A phenylalanine, set on a strand between two nearby tyrosines, marks this site on a bacterial DUF7718 domain-containing protein. The binder is a helical miniprotein of 90 residues. Every structure and binding outcome here is computed, not measured.

Target: MPKKEYKYPLTDIDVLHISFETKGGKLVQFSIRYRALIQSRWRTVLGVDNWYGTPHKHVYHKNGKEYKFPIYMDSQSAFDSMKSDIAQRYEKIKENYLYAT

Starting binder: MNPVEAVIKDFQDFLEQIDEQGFSPEAIERILKENFEENREQLANYFKEQQRKKIKDKEELERAANRFLEQIEDRLDEMMASFEARQERQ

Here is the predicted structure of the unmutated complex.
Amino acid sequence: MPKKEYKYPLTDIDVLHISFETKGGKLVQFSIRYRALIQSRWRTVLGVDNWYGTPHKHVYHKNGKEYKFPIYMDSQSAFDSMKSDIAQRYEKIKENYLYAT
Amino acid sequence: MNPVEAVIKDFQDFLEQIDEQGFSPEAIERILKENFEENREQLANYFKEQQRKKIKDKEELERAANRFLEQIEDRLDEMMASFEARQERQ
């Protein structure tokens, strides 16, 4: 099954990198990466994917620390919910990346 | 493994993960508690989806989901207390 990838702009300096793969019309793999232009470099601020079988959220921090945690939803629900959530809350998510320690 | 134990294992793995990343004990407690609060609705829905064939009454299912969340919260408190005790001995 061919993998599809596209960018979903939020602002001139905030973009979602989205990839997904379907099989028989069913979502089998996906990735959402919120990337932002920070100090003249594009940085991954938050990620969501199901690479290890179940959806997970990956939280990044400016200091280089990161963590991940499961999303208790099926992959389609997680994809739809997180895409919408990130598109609505990207400013707060970016603040967490920059200042939460 | 029952639903409570499955979720608690995820939080135990999470605690180990953020401890290994070098987050301070204060940050670890905050991150763990905030993560639970952010996932409260998801966890309730996760439980209800697993139990809907066994618990047909909607009100009973909601009460069971609330008990499930309460059990997780109690177990997280125990987990943090144990973690803090280990840190004080080091």
């Amino acid at each position: 099954m061919p993998k599809k990838e596209y960018k979903y702009p939020l602002t001139d300096i905030d973009v979602l990198h989205i990839s997904f793969e379907t099989k028989g019309g069913k979502l089998v793999q996906f990735s959402i990466r919120y990337r932002a232009l920070i100090q003249s470099r594009w940085r991954t601020v938050l990620g969501v994917d199901n690479w290890y079988g179940t959806p997970h959220k990956h939280v990044y921090h400016k200091n280089g620390k990161e963590y991940k945690f499961p999303i208790y939803m099926d992959s389609q629900s997680a994809f739809d919910s997180m895409k919408s959530d990130i598109a609505q809350r990207y400013e707060k998510i970016k603040e967490n990346y920059l200042y939460a320690t | 493994m029952n639903p409570v134990e499955a979720v608690i294992k995820d939080f135990q793995d999470f605690l180990e993960q953020i401890d290994e990343q070098g987050f301070s004990p204060e940050a670890i407690e905050r991150i763990l508690k905030e993560n639970f609060e952010e996932n409260r609705e998801q966890l309730a829905n996760y439980f209800k989806e697993q139990q809907r064939k066994k618990i047909k009454d909607k009100e009973e299912l909601e009460r069971a989901a609330n008990r499930f969340l309460e059990q997780i919260e109690d177990r997280l408190d125990e987990m943090m207390a144990s973690f803090e005790a280990r840190q004080e001995r080091q």

The binder's first two helices lie against the target's Tyr67, Phe69 and Tyr72. Each trial alters the working design, the best binder so far, which changes only when a variant beats it.

## Trial 1

Will the target be bound less tightly after changing aspartate 10 to glycine and phenylalanine 23 to methionine?

Prediction: Yes, far less tightly. Binder Asp10 had touched target Pro70 and hydrogen-bonded to Tyr72, while binder Phe23 lay against target Lys65 and Tyr67. The variant has no reliable placement. Glycine may loosen the helix and methionine lacks a ring, but their effects cannot be separated.

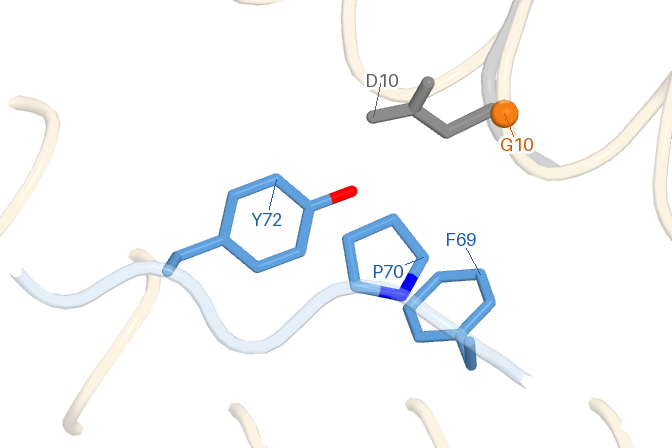
Aspartate 10 to glycine, overlaid on the earlier pose near target Phe69, Pro70 and Tyr72, with the old side chain gray, the new orange and target residues blue. These views use one predicted model apiece and draw its polar contacts as dashes; the text goes by what most predictions agree on, which may be fewer bonds.

## Trial 2

What does changing glutamine 17 to arginine and asparagine 39 to histidine do to affinity?

Prediction: It reduces it greatly. Binder Gln17 had rested on target Tyr67 and hydrogen-bonded to the Lys68 backbone. Arginine loses both contacts and brings positive charge near that lysine, a plausible cost. Binder His39, also a possible contributor, only grazes target Lys57.

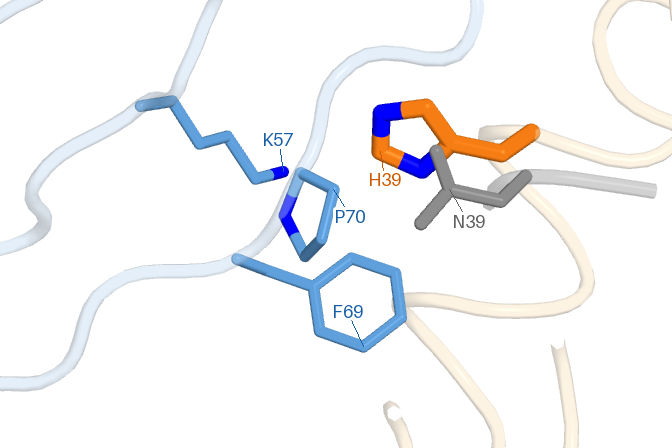
Asparagine 39 to histidine, with target Lys57, Phe69 and Pro70.

## Trial 3

Does changing glutamine 17 to aspartate improve binding?

Prediction: No, binding is much worse. No dependable pose emerges, although the charge now complements target Lys68. Glutamine's neutral amide, which can donate a hydrogen bond to the target backbone, probably matters more than charge.

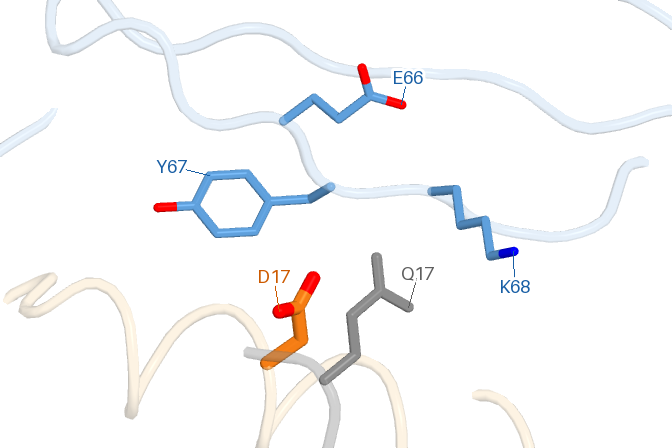
Glutamine 17 to aspartate, with target Glu66, Tyr67 and Lys68.

## Trial 4

Can changing asparagine 39 to serine produce a tighter binder?

Prediction: Yes, it can. Binder Asn39 only brushed target Phe69 and Pro70, whereas serine sits against Tyr72. Binder Asn35 gains hydrogen bonds to target Lys57 and Tyr67, though binder Tyr46 leaves target Tyr72. The smaller side chain may let the second helix settle better. Ser39 joins the working design.

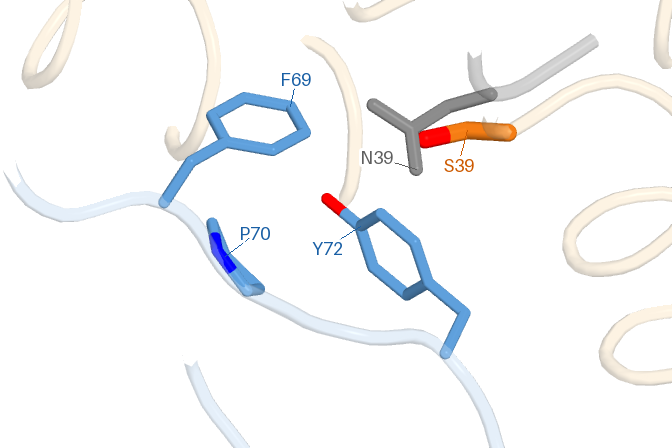
Asparagine 39 to serine, with target Phe69, Pro70 and Tyr72.

## Trial 5

Does binding get worse or better on changing aspartate 10 to glutamate?

Prediction: Most likely neither. The longer acid keeps the hydrogen bond to target Tyr72 and leans on that residue instead of Pro70, apparently an even trade. Asp10 stays.

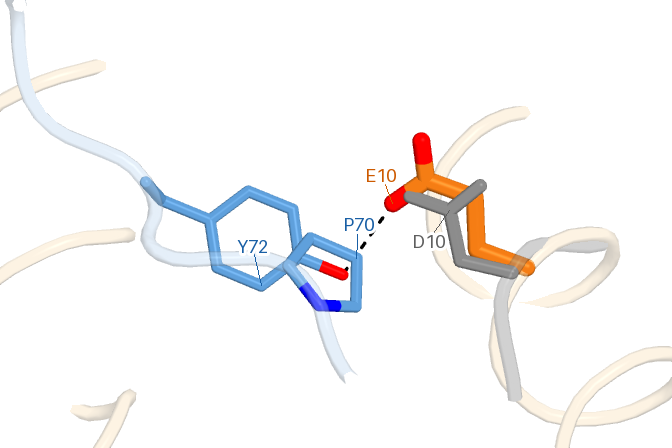
Aspartate 10 to glutamate, with target Pro70 and Tyr72.

## Trial 6

After changing phenylalanine 11 to arginine, does binding go down?

Prediction: Yes, steeply. Binder Phe11 had lain against target Phe69, and the variant cannot be placed with confidence. A charged group is probably costly in this nonpolar contact.

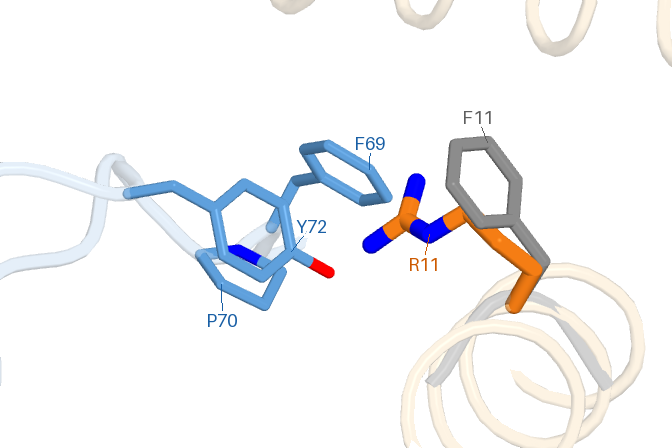
Phenylalanine 11 to arginine, overlaid on the earlier pose near target Phe69, Pro70 and Tyr72.

## Trial 7

Will the target be held less tightly after changing asparagine 35 to lysine?

Prediction: Yes, much less tightly. Binder Asn35 had touched target Phe69 and hydrogen-bonded to Lys57 and Tyr67. With lysine the pose is uncertain, perhaps because it would repel target Lys57.

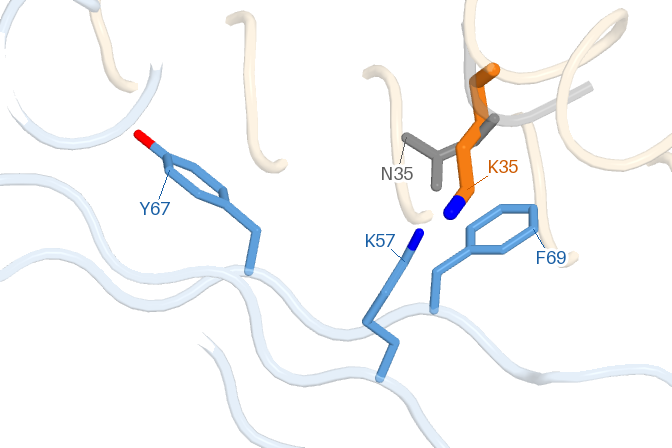
Asparagine 35 to lysine, with target Lys57, Tyr67 and Phe69.

## Trial 8

How does changing asparagine 35 to serine affect affinity?

Prediction: It leaves it about the same. Serine still touches target Phe69 but loses both hydrogen bonds, so those bonds appear dispensable. Asn35 stays.

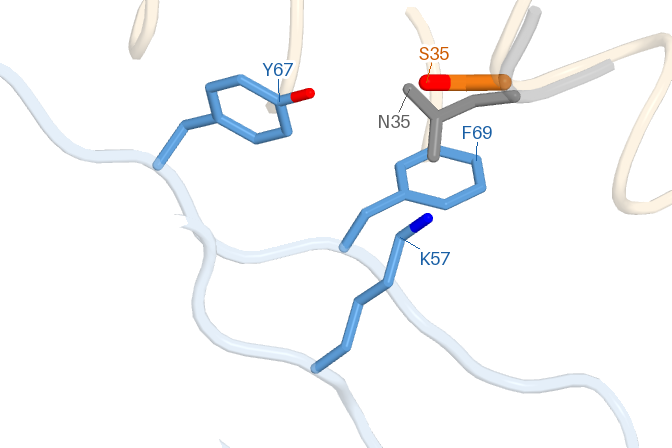
Asparagine 35 to serine, with target Lys57, Tyr67 and Phe69.

## Trial 9

Does the binder bind better after changing phenylalanine 11 to leucine and asparagine 35 to histidine?

Prediction: No, it binds worse. Binder Leu11 still meets target Phe69, while binder His35 keeps both hydrogen bonds and packs more widely, against target Lys57, Tyr67 and Phe69. The contacts do not explain the decline, and either substitution could be responsible.

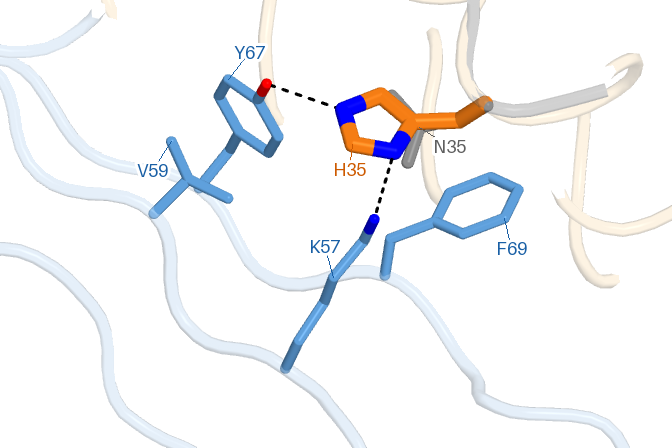
Asparagine 35 to histidine, with target Lys57, Val59, Tyr67 and Phe69.

## Trial 10

Can a variant changing asparagine 35 to glutamine and glutamate 62 to glutamine out-bind the working design?

Prediction: Yes, it can. Binder Gln35 retains the contact with target Phe69 and the hydrogen bond to Lys57, but not that to Tyr67. Position 62, on the third helix, makes no lasting target contact either way. Elsewhere, binder Asp10 reaches target Phe69, and binder Ser24 forms a backbone hydrogen bond with target Thr101. Neither substitution can be credited alone, and both join the working design.

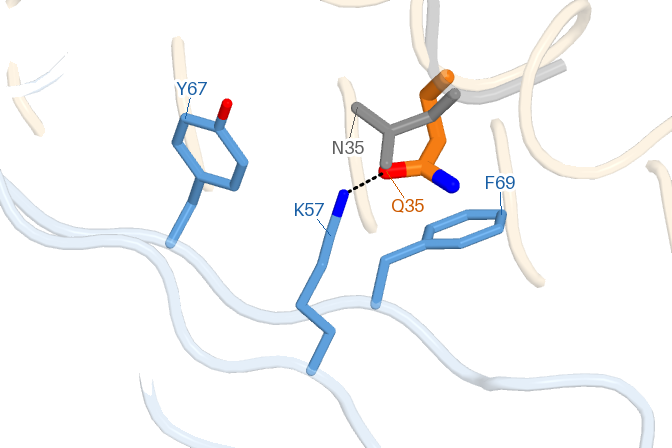
Asparagine 35 to glutamine, with target Lys57, Tyr67 and Phe69.

## Trial 11

Is binding worse or better after changing phenylalanine 14 to leucine?

Prediction: Far worse, most likely. Binder Phe14 had spanned target Tyr67, Lys68 and Phe69, and leucine yields no trustworthy pose. Hydrophobicity alone seems insufficient where a broad, flat ring fits.

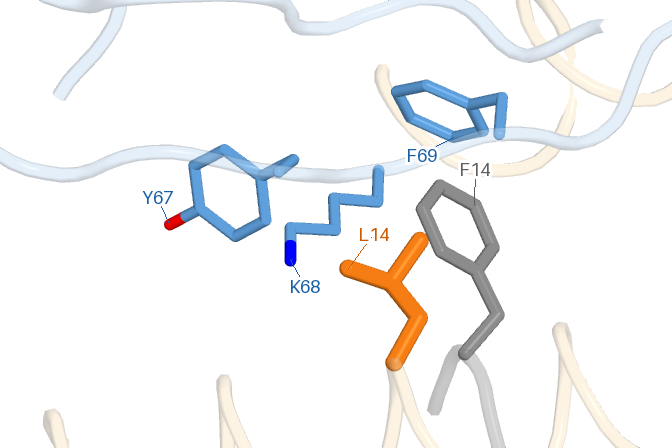
Phenylalanine 14 to leucine, with target Tyr67, Lys68 and Phe69.

## Trial 12

Does binding fall after changing phenylalanine 14 to leucine and alanine 27 to glutamate?

Prediction: Yes, sharply. Binder Ala27 had nestled against target Thr101, and the pose is again unresolved. Leu14 alone does comparable harm, so this shows only that Glu27 fails to rescue it.

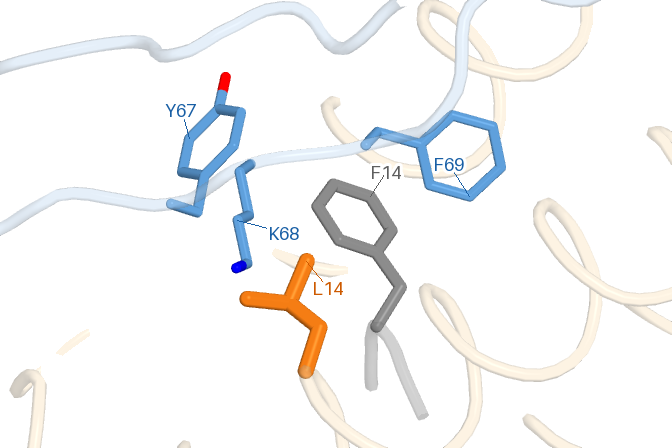
Phenylalanine 14 to leucine, overlaid on the earlier pose near target Tyr67, Lys68 and Phe69.

## Trial 13

Will the grip loosen after changing phenylalanine 14 to histidine and leucine 43 to lysine?

Prediction: Yes, greatly. The binder adopts a different pose. Its His14 touches target Glu66 and hydrogen-bonds to the Gly64 backbone, while position 43 leaves target Tyr72 and only skims Tyr52. Making both nonpolar contacts polar probably undermines the original fit.

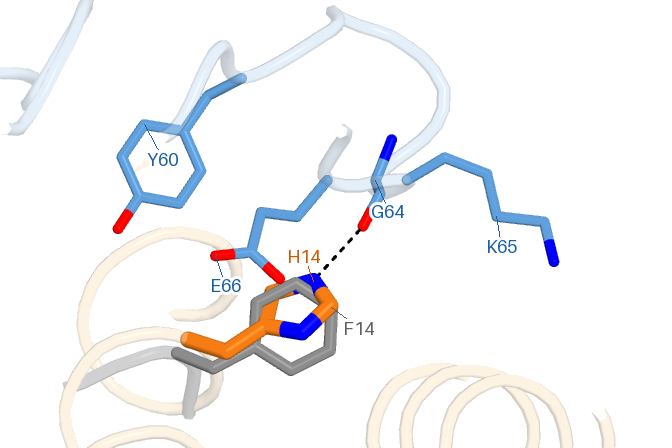
Phenylalanine 14 to histidine, with the old binder overlaid on the new pose near target Tyr60, Gly64, Lys65 and Glu66.

## Trial 14

What happens to affinity on changing leucine 43 to methionine and arginine 75 to glycine?

Prediction: It drops. Methionine keeps leucine's contact with target Tyr72, and binder position 75 has no stable target contact before or after. Binder Val7 gains contact with target Tyr72, but binder Ser24 and Ala27 lose target Thr101. Glycine may destabilize the third helix, though its effect is not isolated.

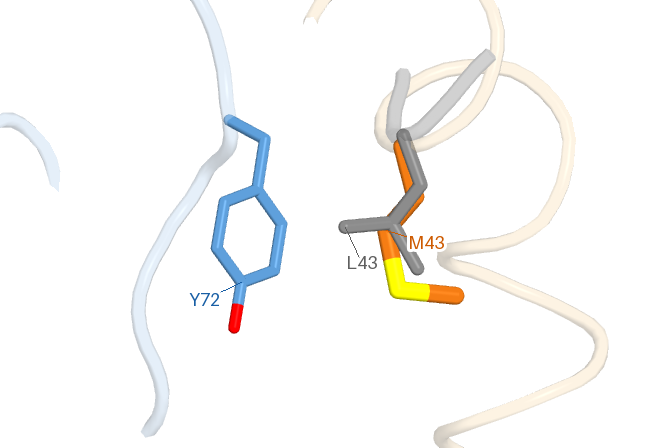
Leucine 43 to methionine, with target Tyr72.

## Trial 15

Does changing aspartate 10 to glutamate and phenylalanine 23 to leucine strengthen binding?

Prediction: No, it weakens it greatly. Binder Phe23 had touched target His61, Lys65, Tyr67 and Thr101; leucine reaches only Thr101, and neighboring loop hydrogen bonds disappear. Binder Glu10 keeps only target Pro70. Since Glu10 was tolerated in an earlier design, the lost ring is the likelier cause.

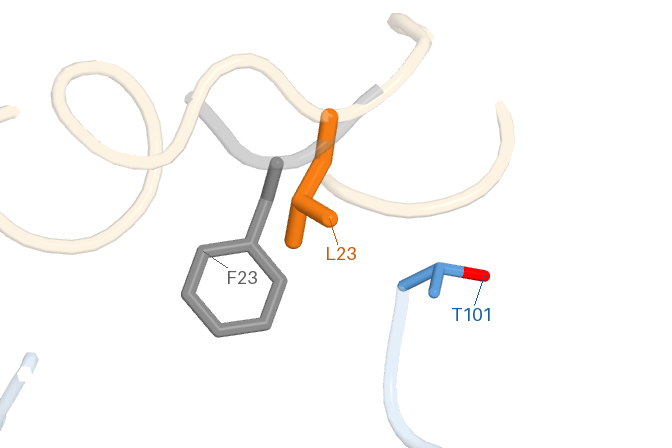
Phenylalanine 23 to leucine, with the old binder overlaid on the new pose near target Thr101.

## Trial 16

Can changing phenylalanine 11 to tyrosine and glutamine 35 to asparagine beat the working design?

Prediction: No, it falls far short. Both positions still touch target Phe69, but the hydrogen bond from position 35 to target Lys57 goes, as does binder Ser39's contact with target Tyr72. Asn35 served in earlier working designs, so tyrosine's added hydroxyl is a suspect, though an unproven one.

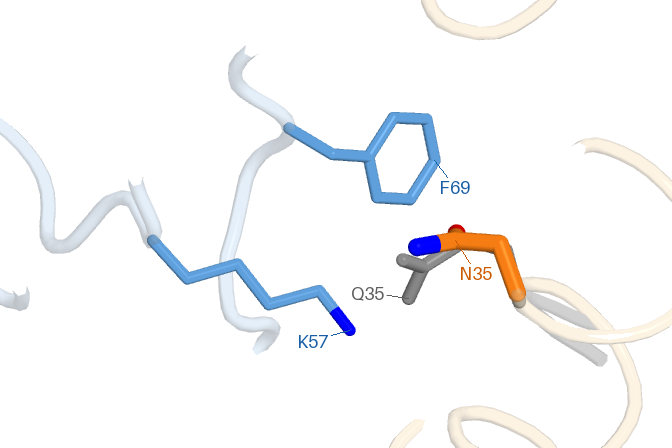
Glutamine 35 to asparagine, with target Lys57 and Phe69.

## Trial 17

Does binding get worse or better on changing phenylalanine 11 to methionine and arginine 30 to glutamine?

Prediction: Much worse, most likely. Binder Met11 still meets target Phe69, while position 30 loses its glancing contact with target Asn96 and Ala100. Binder Gln35 gains target Tyr67, but binder Phe23 and Ser24 lose contacts with target Thr101. Either substitution could cause this shift.

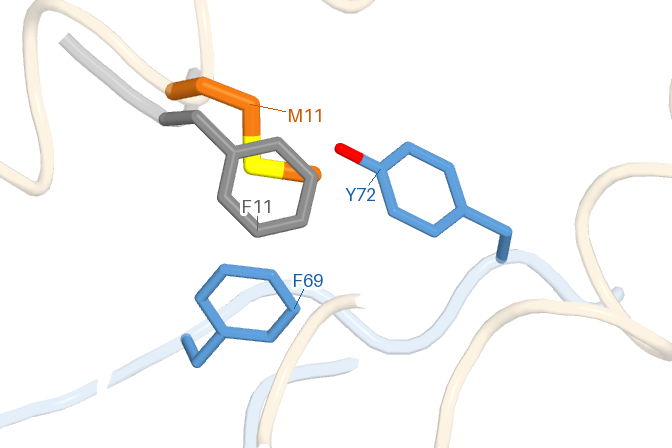
Phenylalanine 11 to methionine, with target Phe69 and Tyr72.

## What the target wants

The best design comes from trial 10 and carries Gln35, Ser39 and Gln62. It has a confidently modelled interface and is predicted to bind far better than the starting binder.

Final binder: MNPVEAVIKDFQDFLEQIDEQGFSPEAIERILKEQFEESREQLANYFKEQQRKKIKDKEELQRAANRFLEQIEDRLDEMMASFEARQERQ

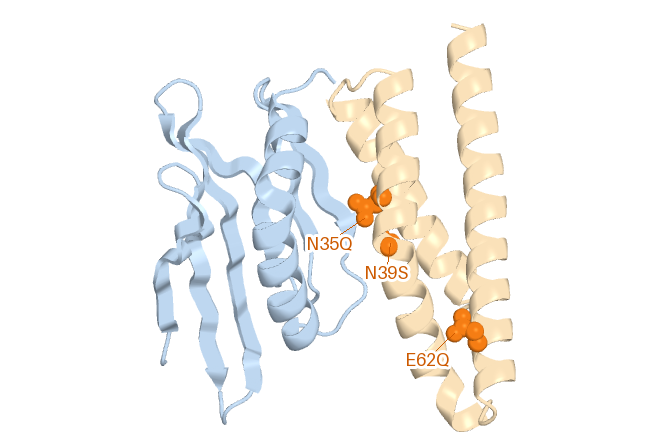
The final complex, with the target pale blue, the binder pale orange and the side chains that differ from the start as orange spheres.

The predictions favor covering target Tyr67 and Phe69 with phenylalanines at binder positions 11, 14 and 23. Every variant replacing one fares worse, although only 11 and 14 are tested singly. They also favor glutamine at 17 for the target Lys68 backbone, and small serine at 39 and nonpolar leucine at 43 against target Tyr72. Binder position 10 accepts either acid, at least as a lone substitution. Position 35 suits a neutral polar side chain, with glutamine favored alongside Gln62.

The predictions argue against charge at binder positions 11 or 17, lysine at 35 beside target Lys57, and trading the phenylalanine rings for aliphatic side chains.